Researcher: How does a binder cover exposed hydrophobic side chains while also satisfying the charges around them? That is the problem at this largely helical site, where phenylalanines and leucines lie among mostly acidic residues, on the co-chaperone DjlA N-terminal domain-containing protein from Bacteroidales.

The target sequence is: MLKRDFIMVQIEELGKVLAQLFDIRHDSNDGKSASLIDTLYTSLKIDKHQALTMDLETLRIKLDQGDHAGLQRMELIAKTMLEESFHNSIEARALLTKAKDILTYIQKSDQTFSLERVELIDFISNLLKD

The starting minibinder, 89 residues long, is: NPVDANGMTPRERRIDTSYLLLQLKITHRGILGDENMGAVLEVVRRAKTESPDAVMAFLKEQVRAAGISEEENADALAHAGRILERLKQ

In silico complex, binder last:
């Protein structure tokens, strides 16, 4: 239980960083979004290139970090990619595609159903169709 | 494509609005839980047409009726407030 409590604190703290990223105007160019994105990847011990290019099973194993929170960390990565897509028009399609693939993998792998995850997948799918 | 006062095309505005409503739903569901999904959906419905203050008052009423601490959820409530203000921009 102490190890799971530490994981919950880590996930909660990174959720706060993600909330700050959401609060930044999407067309802002003050560097804050890049710094918050860097914080998220650094805290998860993966760089953006690795996250975008790894197959999903390898990504899960890397993010598991020996504590079985790989799916939770994958979800944070997918949400980070979604948020970045609003600030990075050049990479937006690649970010959205990978974010969708990650969330879909989590939905198939997680024993707990998440309506929010289904809604995010649908939202991203509609963006990719536009 | 012409842009609005915030520099968004009509497509970008539709996407931004849709995303804000989704995030409001996620935030409010995180406060009230799955068993109060009716109240969560009603907050989202009201957010489309009512003022931010009116919607926040309704949200806080639902939080109180569910016996949930506003203090323990202060950050999430503030986040919901910012979303409501952005929806009116």
């Amino acid at each position: 239980m102490l190890k799971r409590d530490f994981i919950m604190v880590q996930i909660e703290e990174l959720g706060k960083v993600l909330a700050q990223l959401f609060d930044i105007r999407h067309d802002s160019n003050d560097g804050k979004s890049a710094s918050l994105i860097d914080t998220l990847y650094t805290s998860l011990k993966i760089d953006k290139h690795q996250a975008l290019t790894m197959d999903l099973e390898t990504l899960r194993i890397k993010l598991d970090q020996g504590d079985h929170a790989g799916l939770q960390r994958m979800e944070l990565i997918a949400k980070t990619m979604l948020e970045e897509s609003f600030h990075n028009s050049i990479e937006a399609r690649a970010l959205l595609t990978k974010a969708k693939d990650i969330l879909t993998y989590i939905q198939k792998s997680d024993q707990t159903f998440s309506l929010e995850r289904v809604e995010l997948i649908d939202f991203i799918s509609n963006l990719l169709k536009d | 494509n012409p842009v609005d006062a915030n520099g968004m095309t009509p497509r970008e505005r539709r996407i931004d609005t849709s995303y804000l409503l989704l995030q409001l739903k996620i935030t409010h569901r995180g406060i009230l839980g799955d068993e109060n999904m009716g109240a969560v959906l009603e907050v989202v419905r009201r957010a489309k047409t009512e003022s931010p203050d009116a919607v926040m008052a309704f949200l806080k009423e639902q939080v109180r009726a569910a016996g949930i601490s506003e203090e323990e959820n202060a950050d999430a409530l503030a986040h919901a407030g910012r979303i409501l203000e952005r929806l009116k921009q």

Modeller: Every structure and binding outcome here comes from computation, not measurement. The binder's first helix runs along target Leu115 to Asp130 and sets Tyr19 among target Phe22, Leu82, Glu83, Phe86 and Phe123. Its fourth helix meets target Phe22 and Asp23.

Researcher: With that as the working design, what does L20D+R29K do in the first helix?

Modeller: Computed binding goes down. Binder Leu20 packs against target Phe22, whereas Asp20 pairs with target Arg25. Lys29 keeps the arginine's salt bridge to target Glu116 but loses Leu115. Lost hydrophobic contact may outweigh the new charge pair, though neither swap is isolated.

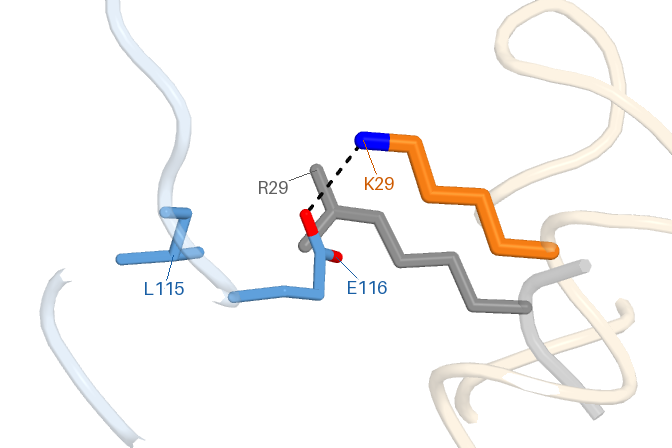
R29K beside target Leu115 and Glu116, with the old side chain gray, the new one orange and target residues blue. Here and below, any dashes link polar atoms that lie close in one sampled model; some don't hold up in repeat predictions, and the text doesn't count them.

Researcher: And L22P, in the same helix?

Modeller: It is predicted to be very harmful. Binder Leu22 rests against target Glu119, Leu120 and Phe123, and the proline candidate has no reliable placement. Proline lacks a backbone amide hydrogen and probably disrupts the helix.

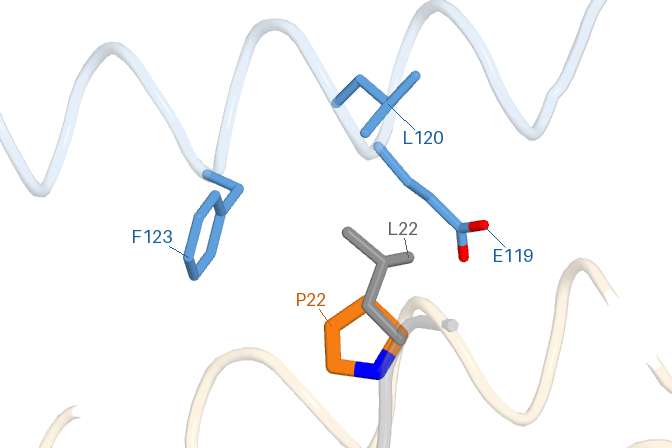
L22P laid onto the earlier design's pose, with target Glu119, Leu120 and Phe123.

Researcher: What about Y19H+R86K?

Modeller: Computed binding goes down sharply. Binder Tyr19 normally fills the aromatic cluster and hydrogen-bonds to target Glu83, while Arg86, in the fourth helix, bonds to the backbone of target Phe22. The shorter replacements may not reach, but this complex is too uncertain to tell.

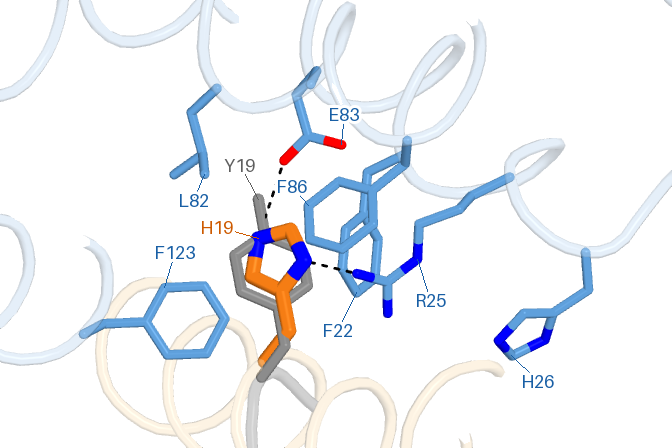
Y19H amid target Phe22, Glu83, Phe86 and Phe123.

Researcher: How does R86Y fare?

Modeller: It is predicted to be helpful and enters the working design. In place of arginine's backbone bond, Tyr86 lies against target Phe22, Asp23 and His26 and hydrogen-bonds to Asp23. A ring with a polar tip seems to suit this mixed surface. Binder Asp16 also gains contacts with target Arg25 and His26.

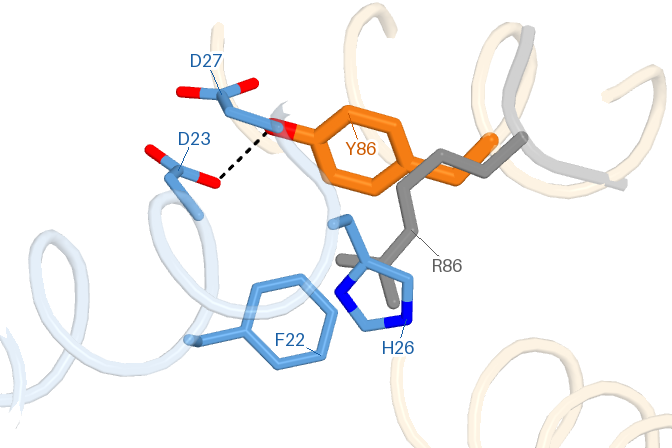
R86Y with target Phe22, Asp23, His26 and Asp27.

Researcher: What happens with Y19F+L22F?

Modeller: Computed binding goes far down, leaving no trustworthy arrangement. Binder Phe19 lacks the hydroxyl that bonds to target Glu83, and position 22 gains bulk where leucine meets target Phe123. Either could be responsible.

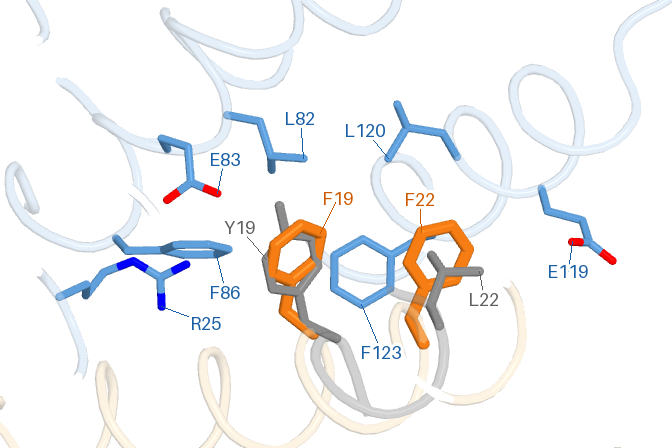
Y19F+L22F near target Glu83, Phe86, Glu119 and Phe123.

Researcher: And K25I+R29I, further along the first helix?

Modeller: The pair is predicted to be severely harmful. Binder Lys25 makes a salt bridge with target Glu119, and Arg29 touches target Leu115. With isoleucines, the binder cannot be placed with confidence, plausibly because this acidic stretch favors long, positive side chains.

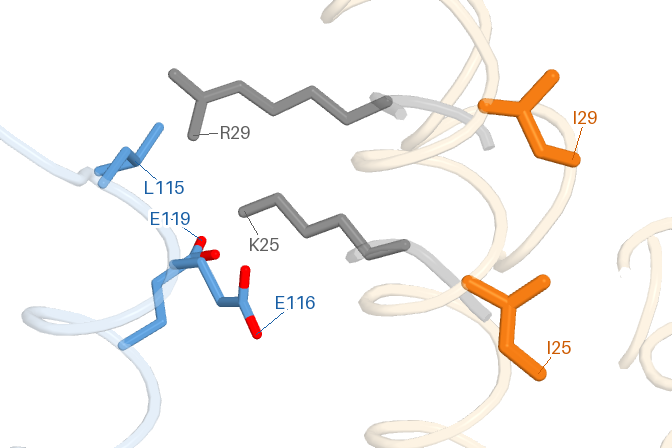
K25I+R29I laid onto the earlier design's pose, beside target Leu115, Glu116 and Glu119.

Researcher: What does H28S+D34E do?

Modeller: Computed binding goes up, and both swaps are carried forward. Binder position 28, in the first helix, has no lasting target contact either way. In the loop, the longer Glu34 just grazes target Leu115, while binder Lys25 loses its packing against target Glu119. These contacts do not explain the gain.

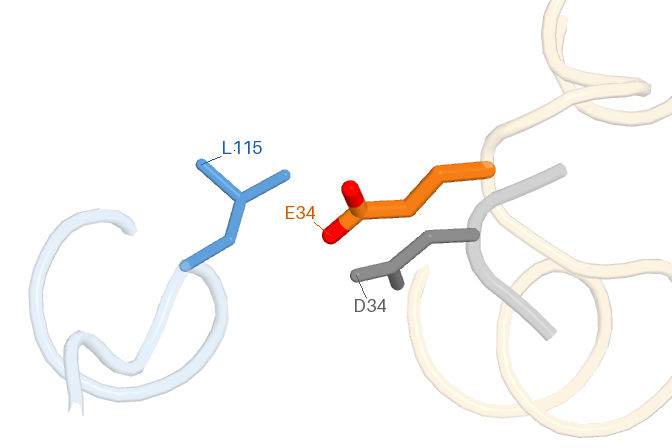
D34E beside target Leu115.

Researcher: How about S18A+A47G?

Modeller: This candidate is predicted to be harmless, but brings no gain and is not kept. Serine and alanine at binder position 18 both merely brush target Phe123, and position 47, in the second helix, stays out of contact.

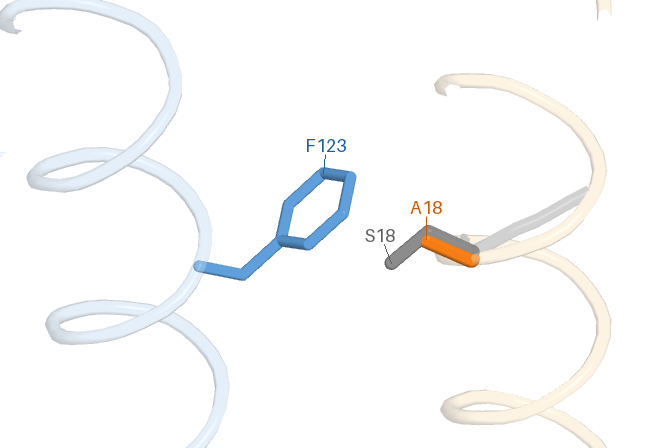
S18A beside target Phe123.

Researcher: And S18M+Y19Q?

Modeller: Here computed binding goes down. Met18 makes fuller contact with target Phe123. Gln19 hydrogen-bonds to target Arg25 and Glu83 but gives up tyrosine's packing against Leu82 and Glu83, and binder His79 and Ile83 lose target Phe22. The additions apparently cannot replace the lost packing.

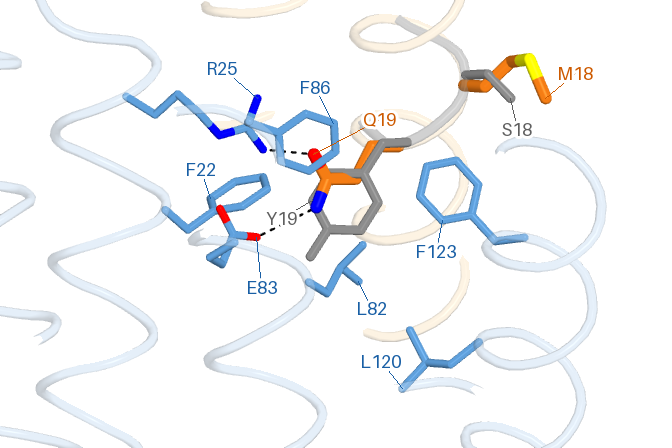
S18M+Y19Q with target Phe22, Arg25, Leu82, Glu83 and Phe123.

Researcher: What about P2E?

Modeller: Computed binding holds steady, so the working design stands. Neither proline nor glutamate at this binder loop position engages the target.

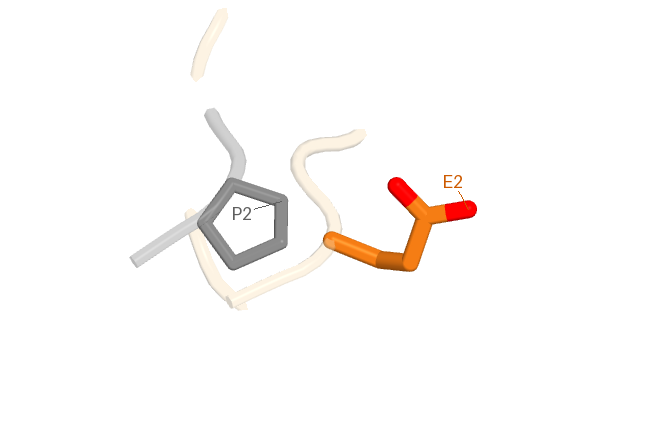
P2E, with no target residue close enough to draw.

Researcher: How does Y19Q+H79G compare?

Modeller: It is predicted to be very harmful. Gln19 makes the same contacts as in the earlier glutamine candidate, while Gly79 removes a fourth-helix ring from target Phe22, which binder Ile83 also loses. Glycine may loosen that helix, although the absence of Met18 could also contribute to the steeper fall.

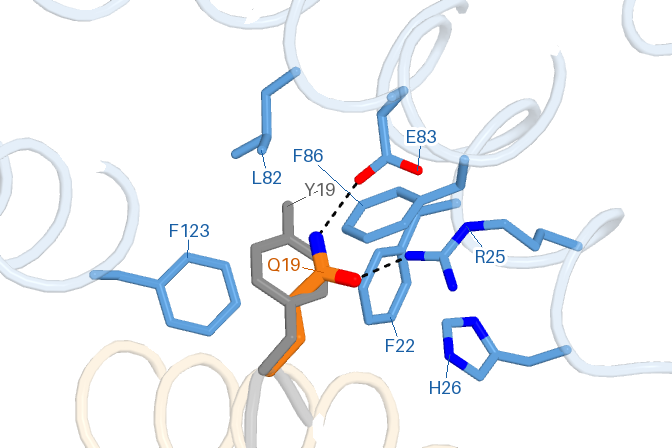
Y19Q among target Phe22, Arg25, Glu83, Phe86 and Phe123.

Researcher: What does Q23R do in the first helix?

Modeller: The swap is predicted to be harmless, and is not adopted. Binder Gln23 skims target Phe22 and Leu120, whereas arginine packs against Phe22 and forms a salt bridge with target Glu83. The cost of stripping water from those charges may cancel the benefit.

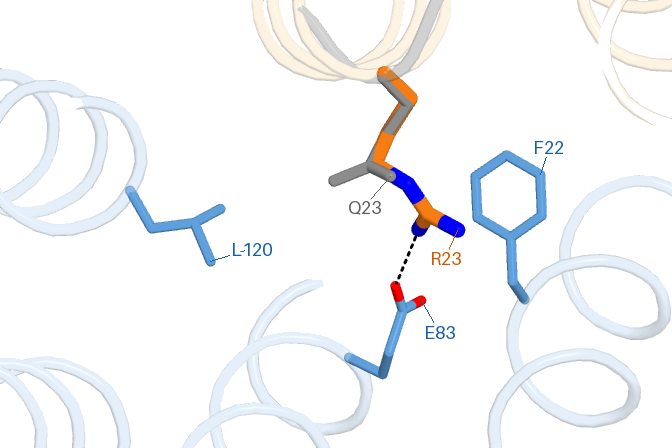
Q23R with target Phe22, Glu83 and Leu120.

Researcher: And V63A?

Modeller: Computed binding is essentially unchanged, and valine stays. This position in the binder's third helix makes no consistent target contact with either side chain.

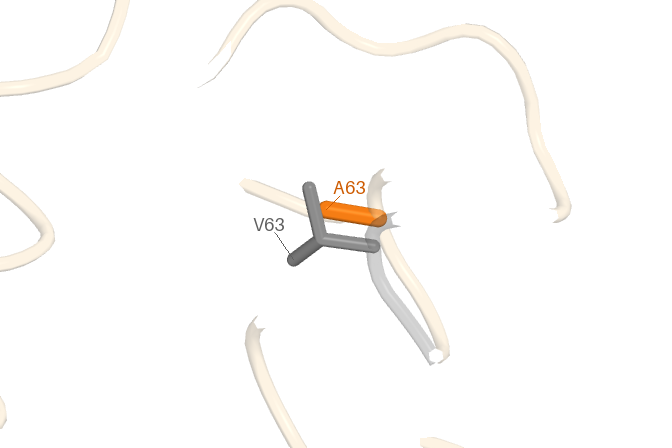
V63A, with no target residue near enough to show.

Researcher: What comes of R11K+I26L?

Modeller: Together these first-helix swaps are predicted to be harmful. Binder Arg11 forms a salt bridge with target Asp130, which the shorter lysine scarcely reaches. Leu26 meets target Glu116 just as isoleucine does. The lost bridge is a plausible cause, but the leucine may contribute.

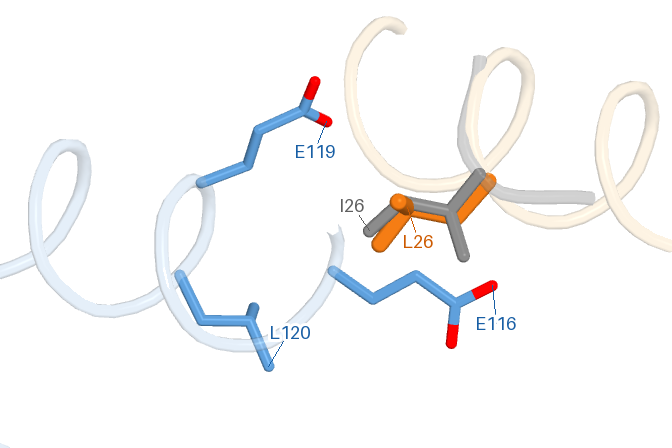
I26L near target Glu116, Glu119 and Leu120.

Researcher: How about S18E?

Modeller: Computed binding stays level, so serine remains. Glutamate, like serine, only grazes target Phe123, suggesting that its charge can stay in water.

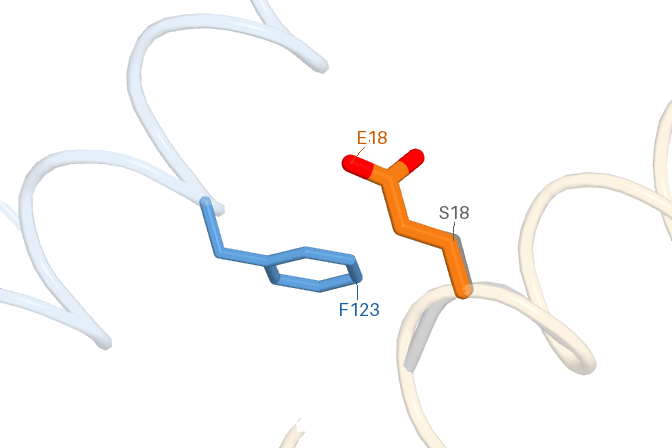
S18E beside target Phe123.

Researcher: And N6H?

Modeller: It is predicted to be harmless, with no gain to carry forward. Binder Asn6, in a loop, has no stable target contact, and histidine only brushes target Ser28.

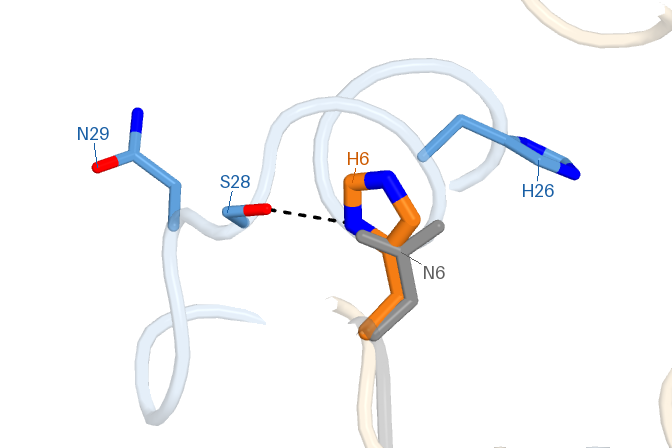
N6H near target His26, Ser28 and Asn29.

Researcher: What does D16Y+E34D do?

Modeller: Computed binding goes down steeply. In the first helix, Tyr16 still lies against target His26 but loses aspartate's hydrogen bond to it and the salt bridge to target Arg25. Binder Leu20 also loses His26, and Asp34 leaves target Leu115, although binder Lys25 regains packing against target Glu119. The lost polar contacts probably matter, but E34D also undoes half of an earlier helpful pair.

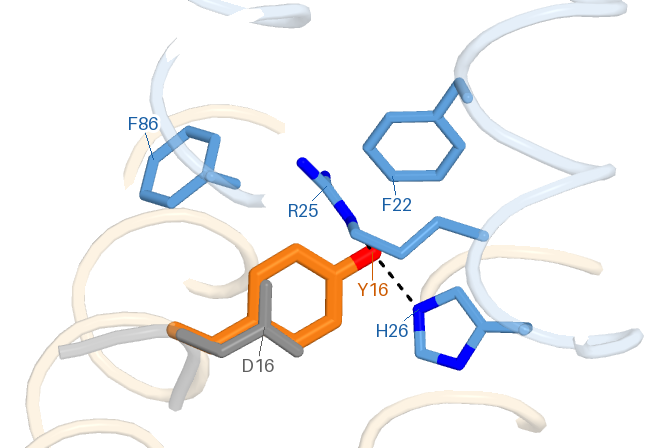
D16Y with target Phe22, Arg25, His26 and Phe86.

Researcher: Which design comes out best overall?

Modeller: The one carrying H28S+D34E+R86Y, whose computed binding is far above the start's and whose interface is confidently predicted.

Its sequence is: NPVDANGMTPRERRIDTSYLLLQLKITSRGILGEENMGAVLEVVRRAKTESPDAVMAFLKEQVRAAGISEEENADALAHAGRILEYLKQ

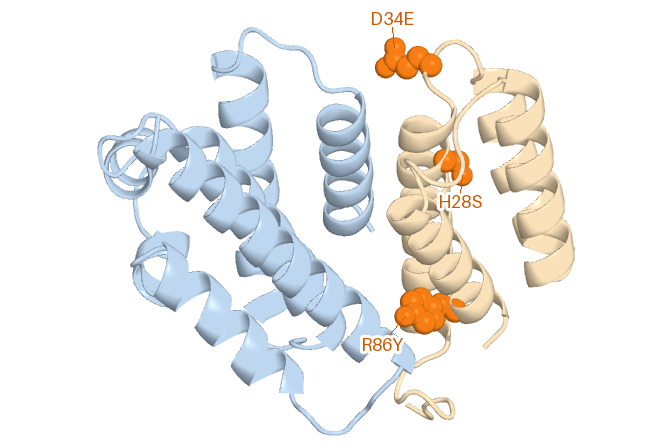
The whole final complex, with the target pale blue, the binder pale orange and side chains that differ from the start as orange spheres.

Researcher: So what does this target want from a binder?

Modeller: The predictions favor a packed center with polar partners around it. Binder Tyr19 fills the aromatic cluster and bonds to target Glu83. Binder Leu20, His79, Ile83 and Tyr86 surround target Phe22, with Tyr86 also bonding to target Asp23 and Asp27. The binder's aliphatic Ile15, Leu22 and Ile26 cover target Leu127, Phe123 and Glu116, respectively.

At the rim, they favor complementary charges: binder Arg11 for target Asp130, Asp16 for target Arg25, Lys25 and Arg29 for target Glu119, and Arg82 for target Asp23. Binder Ser28 and Glu34 are favored together, for unclear reasons.

They argue against proline within the first helix. From paired swaps only, they also argue against replacing Tyr19, stripping packing from target Phe22, or trading the rim's charges for hydrophobic side chains.